Substitutions in a minibinder against a Streptomyces tail terminator

The binder covers a patch of beta strands and adjoining loops on the tail terminator from Streptomyces. This surface mixes small nonpolar side chains, prolines, glycines and threonines with several aspartates and an arginine. The binder, 75 residues long, meets it with two helices and an N-terminal loop.

Target sequence: MSEPLTWGDIEQAAALIIRAALPPGTRVVNELPADLEKKLPLVQVQIAPGGGDDQVTDTALVDIDTFHSTRTGMWDLARDVRAALLAASGTHVPGARVVIDTVDTTSRPAPVPYGSPAIRRAVATYALTSRAQAPA

Starting binder sequence: NPEGYGADLTEPETSFRVELAREDLRKFRRKLRRAKRDPGVSRREVRKLRKIIRLLRFYLAFLKARRAAQRRAAQ

Computed backbone of the complex, before any changes:
Amino acid sequence: MSEPLTWGDIEQAAALIIRAALPPGTRVVNELPADLEKKLPLVQVQIAPGGGDDQVTDTALVDIDTFHSTRTGMWDLARDVRAALLAASGTHVPGARVVIDTVDTTSRPAPVPYGSPAIRRAVATYALTSRAQAPA
Amino acid sequence: NPEGYGADLTEPETSFRVELAREDLRKFRRKLRRAKRDPGVSRREVRKLRKIIRLLRFYLAFLKARRAAQRRAAQ
Repeated sequence: MSEPLTWGDIEQAAALIIRAALPPGTRVVNELPADLEKKLPLVQVQIAPGGGDDQVTDTALVDIDTFHSTRTGMWDLARDVRAALLAASGTHVPGARVVIDTVDTTSRPAPVPYGSPAIRRAVATYALTSRAQAPA
Repeated sequence: NPEGYGADLTEPETSFRVELAREDLRKFRRKLRRAKRDPGVSRREVRKLRKIIRLLRFYLAFLKARRAAQRRAAQ
């Protein structure tokens, strides 16, 4: 049975793309864990509110927060995530229910204080357009 | 609608994201204007730009409402 596209499918696809592109020690999460400073480096992936679908394609804004213990590590992580997402245009992501058609940067990575000097944070936003993968 | 998006944002963080979204909206409106004048840009690309602009408008409105609520709660 074919299901309509949902925001969760795009969020999952983004997380899979990012996880595949990063070293095994980097966490990719939806919700931030307790004791964040002990779990760096980390990438948070969230669908921003708004949008809709046209039954064939779905476009969503995806917020990416990258967390690292150093400023240099923060920028490197943000750059690697951006590169991975942009490179995923036109690809099927193993394990995902969608094909990513396009990825556009809406907000380039920018540093945003987290409130602890032990943690460096950058935020970015990307627009992902996807379509459902046909059932087998 | 993702439940809980931005529930932990402080008012300064919300305000910062308002300004980012505003700048992004200006950028994409310029991109759309250029794309509409350029015969080399496909209708599919123009539709994509329109979708991104629509999403940014919703996102900006959401952030502004969140900021207003945060400011009321601080009074």

All structures and outcomes here are computed rather than measured, with each effect taken from a comparison of predicted interfaces. Each step makes one substitution in the running best, initially the starting binder, and is judged against it. Numbered positions always belong to the binder.

Step 1 models P to L at position 2, which appears to leave binding unaffected. In the N-terminal loop, the proline rests against target W7 and I47, whereas the leucine lies against target P49. One nonpolar contact seems about as useful as another here, and the proline stays.

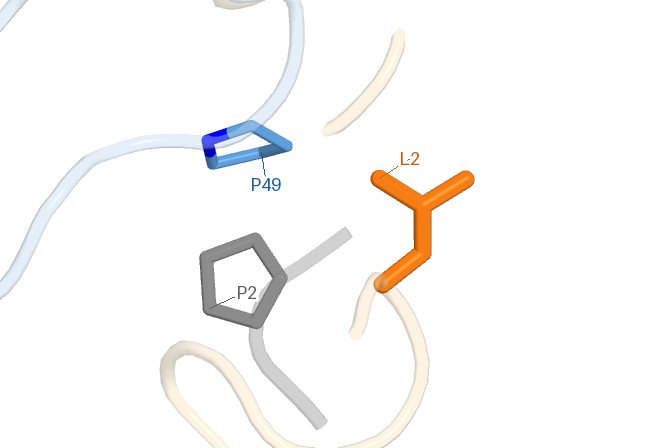
P to L at position 2 near target P49, with the old binder laid onto the new pose, the old side chain gray, the new one orange and the target's residues blue. These views use one predicted model apiece and draw its polar contacts as dashes; the text follows the consensus of the predictions, so the two can differ.

In step 2, the prediction for E to Q at position 13 is essentially unaltered binding. The glutamate, on helix 1, forms a salt bridge with target R121. The neutral glutamine still touches R121 and hydrogen bonds to the backbone of target Y114, which may offset the lost charge pair. The running best is unchanged.

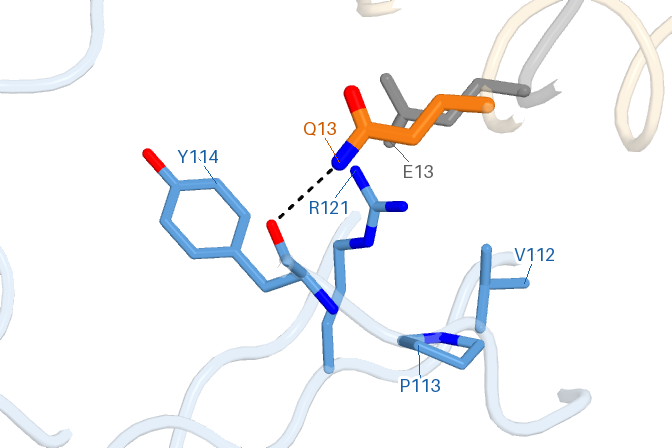
E to Q at position 13, with target V112, P113, Y114 and R121.

For step 3, the model suggests that F to M at position 62 leaves affinity lower than before. Both side chains reach from helix 2 to target P49. A flat aromatic face often stacks well on a proline ring, and a flexible methionine may cover it less effectively. The phenylalanine is retained.

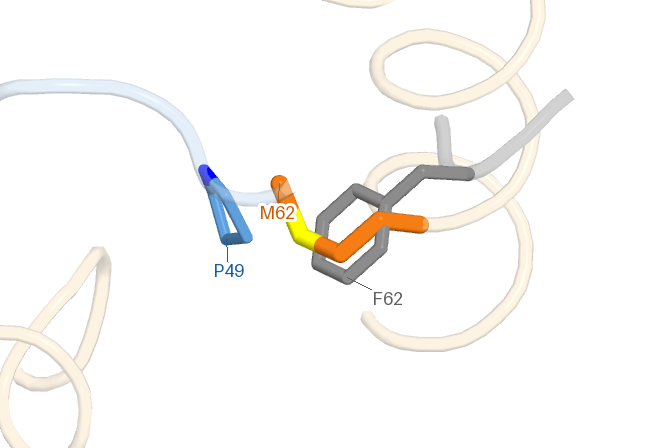
F to M at position 62, beside target P49.

Step 4 models E to R at position 13, which appears to impair binding. The arginine lies against target R121, turning a salt bridge into a close meeting of positive charges. Since neutral glutamine is tolerated, repulsion is a likelier cause than the missing bridge. The substitution is dropped.

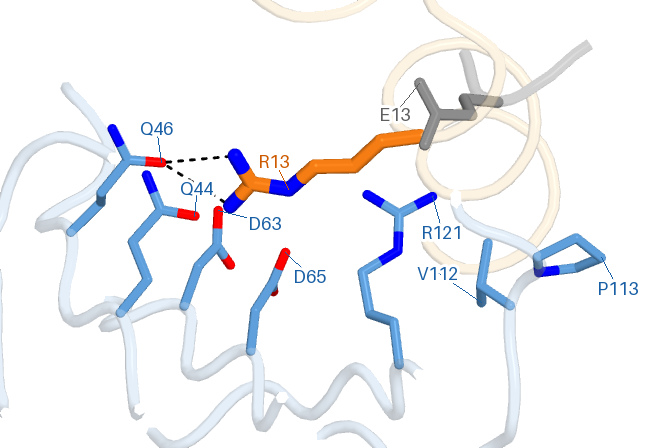
E to R at position 13, with target residues including D63, D65, V112 and R121.

In step 5, the computed result for F to S at position 28 is little change in binding. The phenylalanine on helix 1 leans on target T106, which the small serine only grazes. The ring's contact therefore seems to contribute little. The starting binder remains the running best.

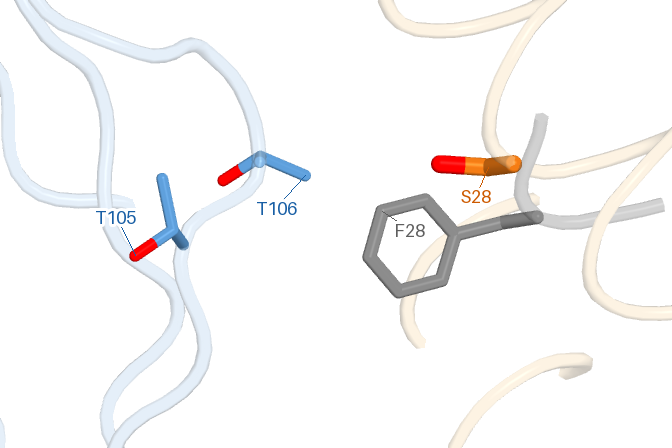
F to S at position 28, with target T105 and T106.

For step 6, the model suggests that F to G at position 58 leaves affinity far higher than before. The phenylalanine on helix 2 presses against target G50, while the glycine only brushes target P49 and G50. Binder Y59 also loses its hydrogen bond to target D63. Lost contacts alone do not explain the gain, but removing a bulky ring may let the helix settle more comfortably against this loop. This variant becomes the running best.

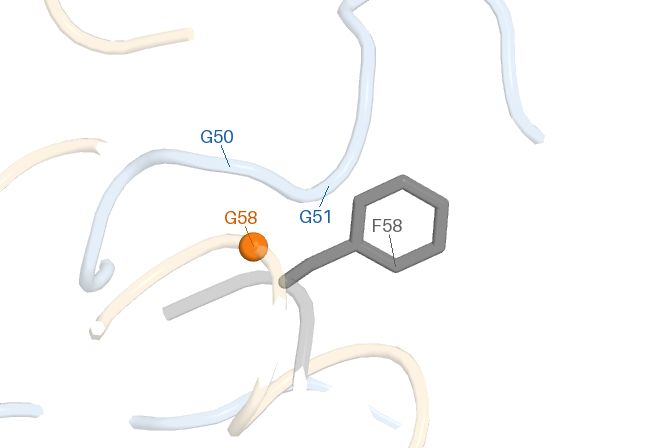
F to G at position 58, with target G50 and G51.

Step 7 models Y to H at position 5, which appears to weaken binding. Either loop residue touches target Q46, P49 and D63 and hydrogen bonds to D63. With histidine, binder Y59 even regains its own bond to target D63. The contacts leave the decline unexplained, and the tyrosine stays.

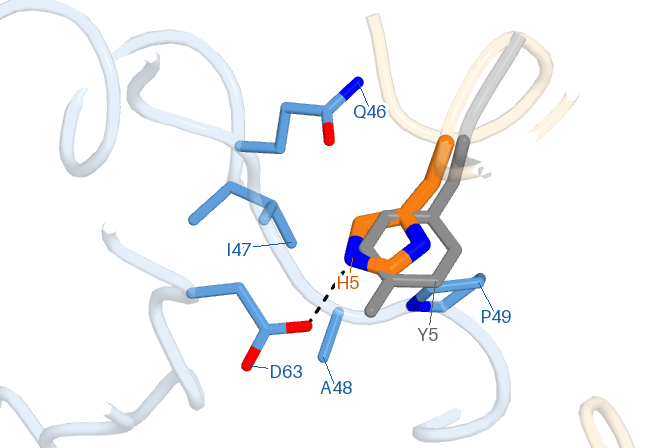
Y to H at position 5, with target Q46, I47, A48, P49 and D63.

In step 8, the prediction for D to N at position 24 is impaired binding. The aspartate on helix 1 sits against target T106 and S107 and hydrogen bonds to S107. The asparagine loses that bond and scarcely reaches either residue, possibly leaving a polar group at the interface without a partner. The bond from binder Y59 to target D63 returns, but the variant is set aside.

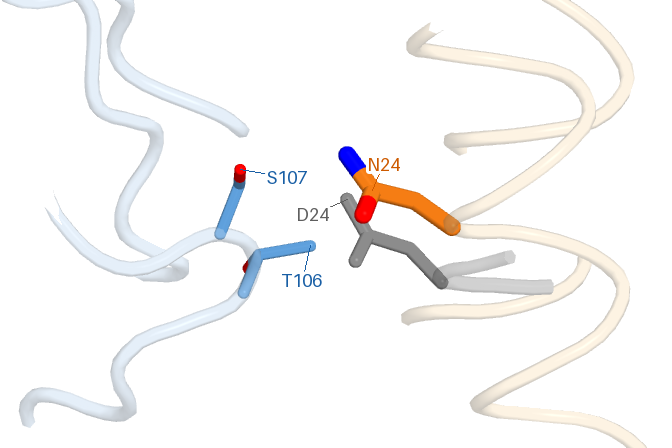
D to N at position 24, with target T106 and S107.

For step 9, the model suggests that F to W at position 62 leaves affinity about where it was. Tryptophan covers target P49 as phenylalanine does, consistent with an aromatic face suiting this proline. The larger ring brings no evident advantage and is not carried forward.

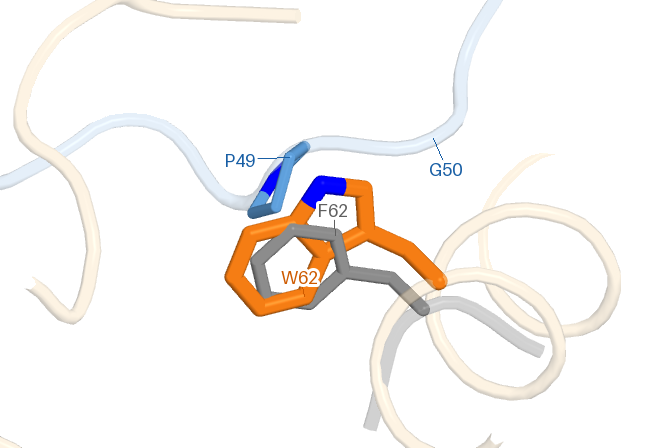
F to W at position 62, with target P49 and G50.

Step 10 models D to A at position 24, which appears to enhance binding. Alanine gives up the contact and hydrogen bond with target S107 but stays against target T106, and binder K27 gains a hydrogen bond to the backbone of target T105. Unlike asparagine, a methyl group keeps the packing, and it may also avoid the cost of stripping water from a polar side chain. A24 joins G58 in the running best.

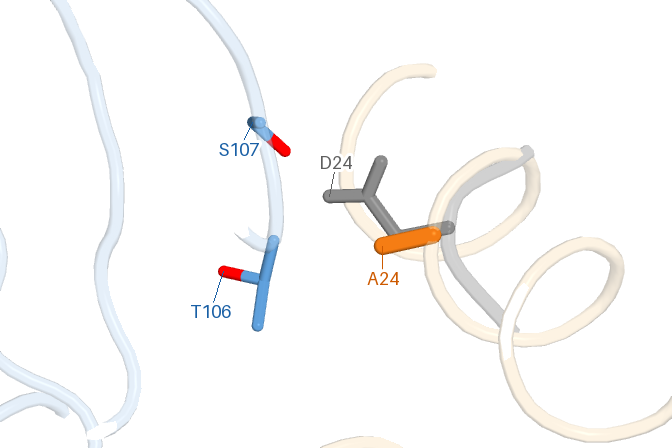
D to A at position 24, with target T106 and S107.

In step 11, the computed result for F to L at position 62 is weaker binding. Leucine still meets target P49, but binder Y59 loses its contact with that proline while regaining the bond to target D63. Together with methionine and tryptophan, this suggests that the position needs an aromatic ring more than general hydrophobicity. The phenylalanine stays.

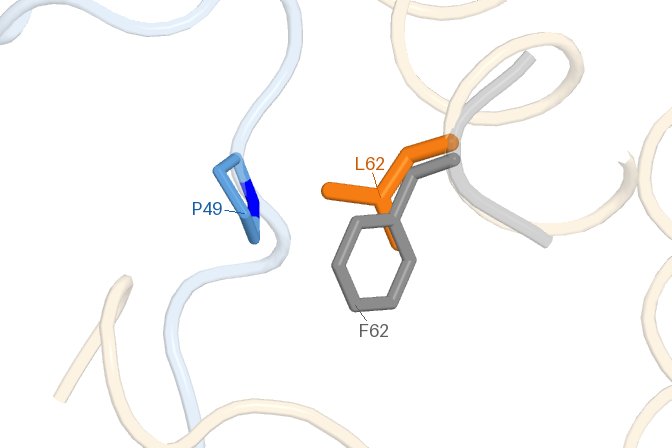
F to L at position 62, beside target P49.

For step 12, the model suggests that I to V at position 53 leaves affinity much the same. Neither residue on helix 2 makes lasting contact with the target, which probably explains the tolerance. Binder F16 loses its contact with target A110 at no apparent cost. The isoleucine is kept.

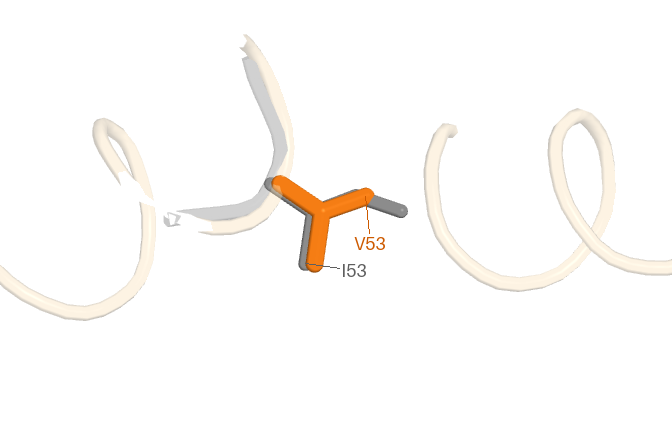
I to V at position 53, with no target residue close enough to draw.

Step 13 models K to I at position 48, which appears to have little effect on binding. The lysine on helix 2 forms a salt bridge with target D104 and touches target T129, and isoleucine keeps only the T129 contact. The bridge may be worth little because water competes for both charges. The running best holds.

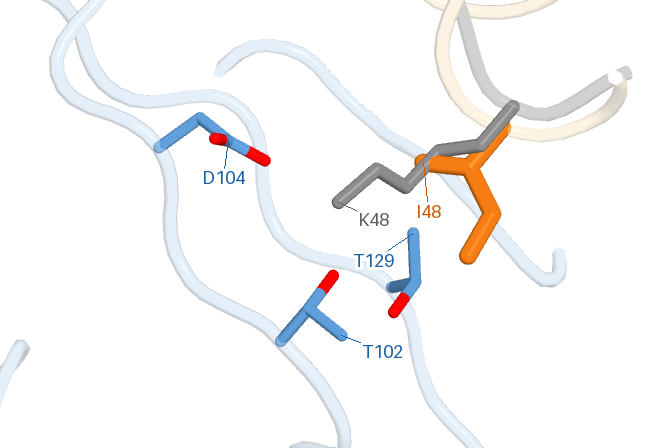
K to I at position 48, with target T102, D104 and T129.

In step 14, the prediction for N to M at position 1 is essentially unchanged binding. The asparagine has no stable partner on the target, while methionine reaches target W7. A contact from a presumably mobile chain end may add little, and the substitution is not kept.

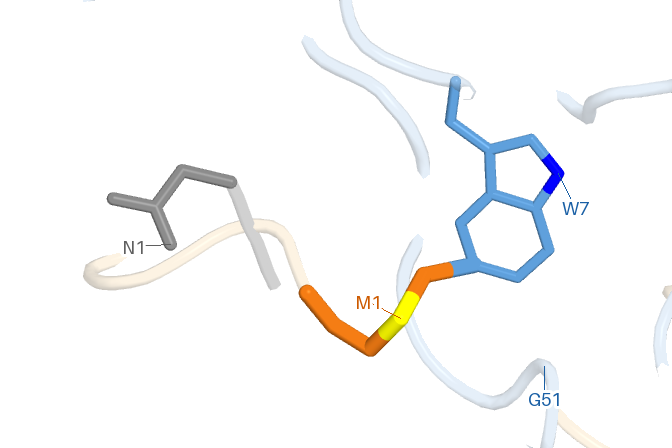
N to M at position 1, with target W7 and G51 and the old binder laid onto the new pose.

For step 15, the model suggests that E to Y at position 13 leaves affinity roughly level. Glutamate touches target V112 and pairs with target R121. Tyrosine gives up the salt bridge, lies against target V112, R121 and V123, and hydrogen bonds to target D65. Binder R17 no longer sits near the like charge of target R121, and gains packing with target D63 and a hydrogen bond to target T125. Binder L55 also reaches target G51. These gains may merely balance the lost bridge, and the glutamate stays.

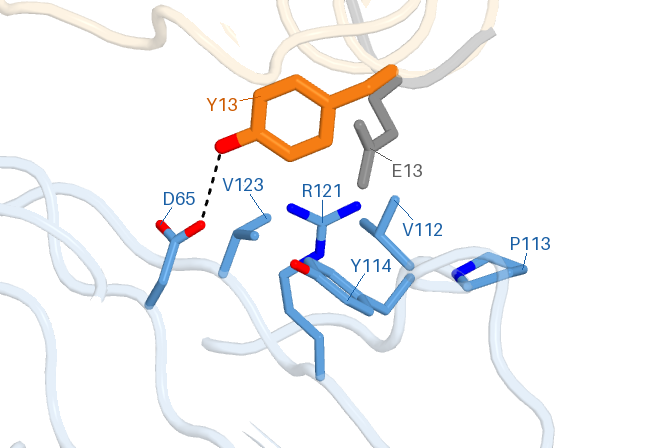
E to Y at position 13, with target residues including D65, V112, R121 and V123.

Step 16 models N to T at position 1, which appears to leave binding unaffected. Where asparagine makes no lasting contact, threonine just skims target N30. As with methionine, the chain end seems to matter little, and the running best is unchanged.

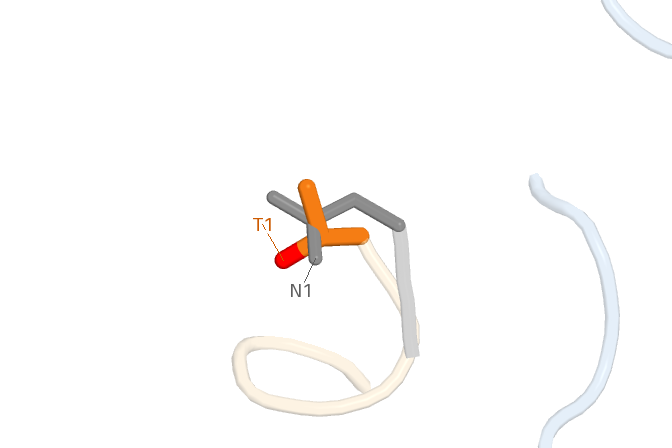
N to T at position 1, with no target residue close enough to draw.

The best design overall carries F to G at position 58 and D to A at position 24. It is predicted to bind far better than the starting binder, and its interface is modeled with confidence.

Final binder sequence: NPEGYGADLTEPETSFRVELAREALRKFRRKLRRAKRDPGVSRREVRKLRKIIRLLRGYLAFLKARRAAQRRAAQ

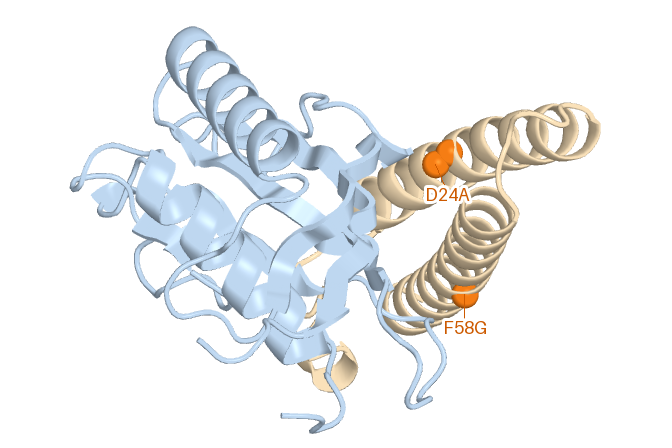
The whole final complex, with the target pale blue, the binder pale orange and the side chains that differ from the start as orange spheres.

The predictions favor a binder that lays nonpolar side chains of helix 2 across this surface. Binder I52 meets target A127, binder L55, L56 and Y59 gather around target L61, and binder Y59 and F62 cover target P49. On helix 1, binder F16 rests on target A110 and V112, and binder R17 pairs with target D63 and D65. Apart from position 62, these roles rest on modeled contacts alone.

Among the residues compared, the predictions favor glycine at position 58 opposite target G50, alanine at position 24 against target T106, an aromatic ring at position 62, and tyrosine over histidine at position 5. Position 13 accepts glutamate, glutamine or tyrosine, and positions 1, 2, 28, 48 and 53 tolerate the substitutions tried. The predictions argue against a bulky ring at position 58, asparagine at position 24, methionine or leucine at position 62, and a positive charge at position 13 beside target R121. Extra contacts alone are a poor guide on this surface, where both predicted gains come from making a side chain smaller.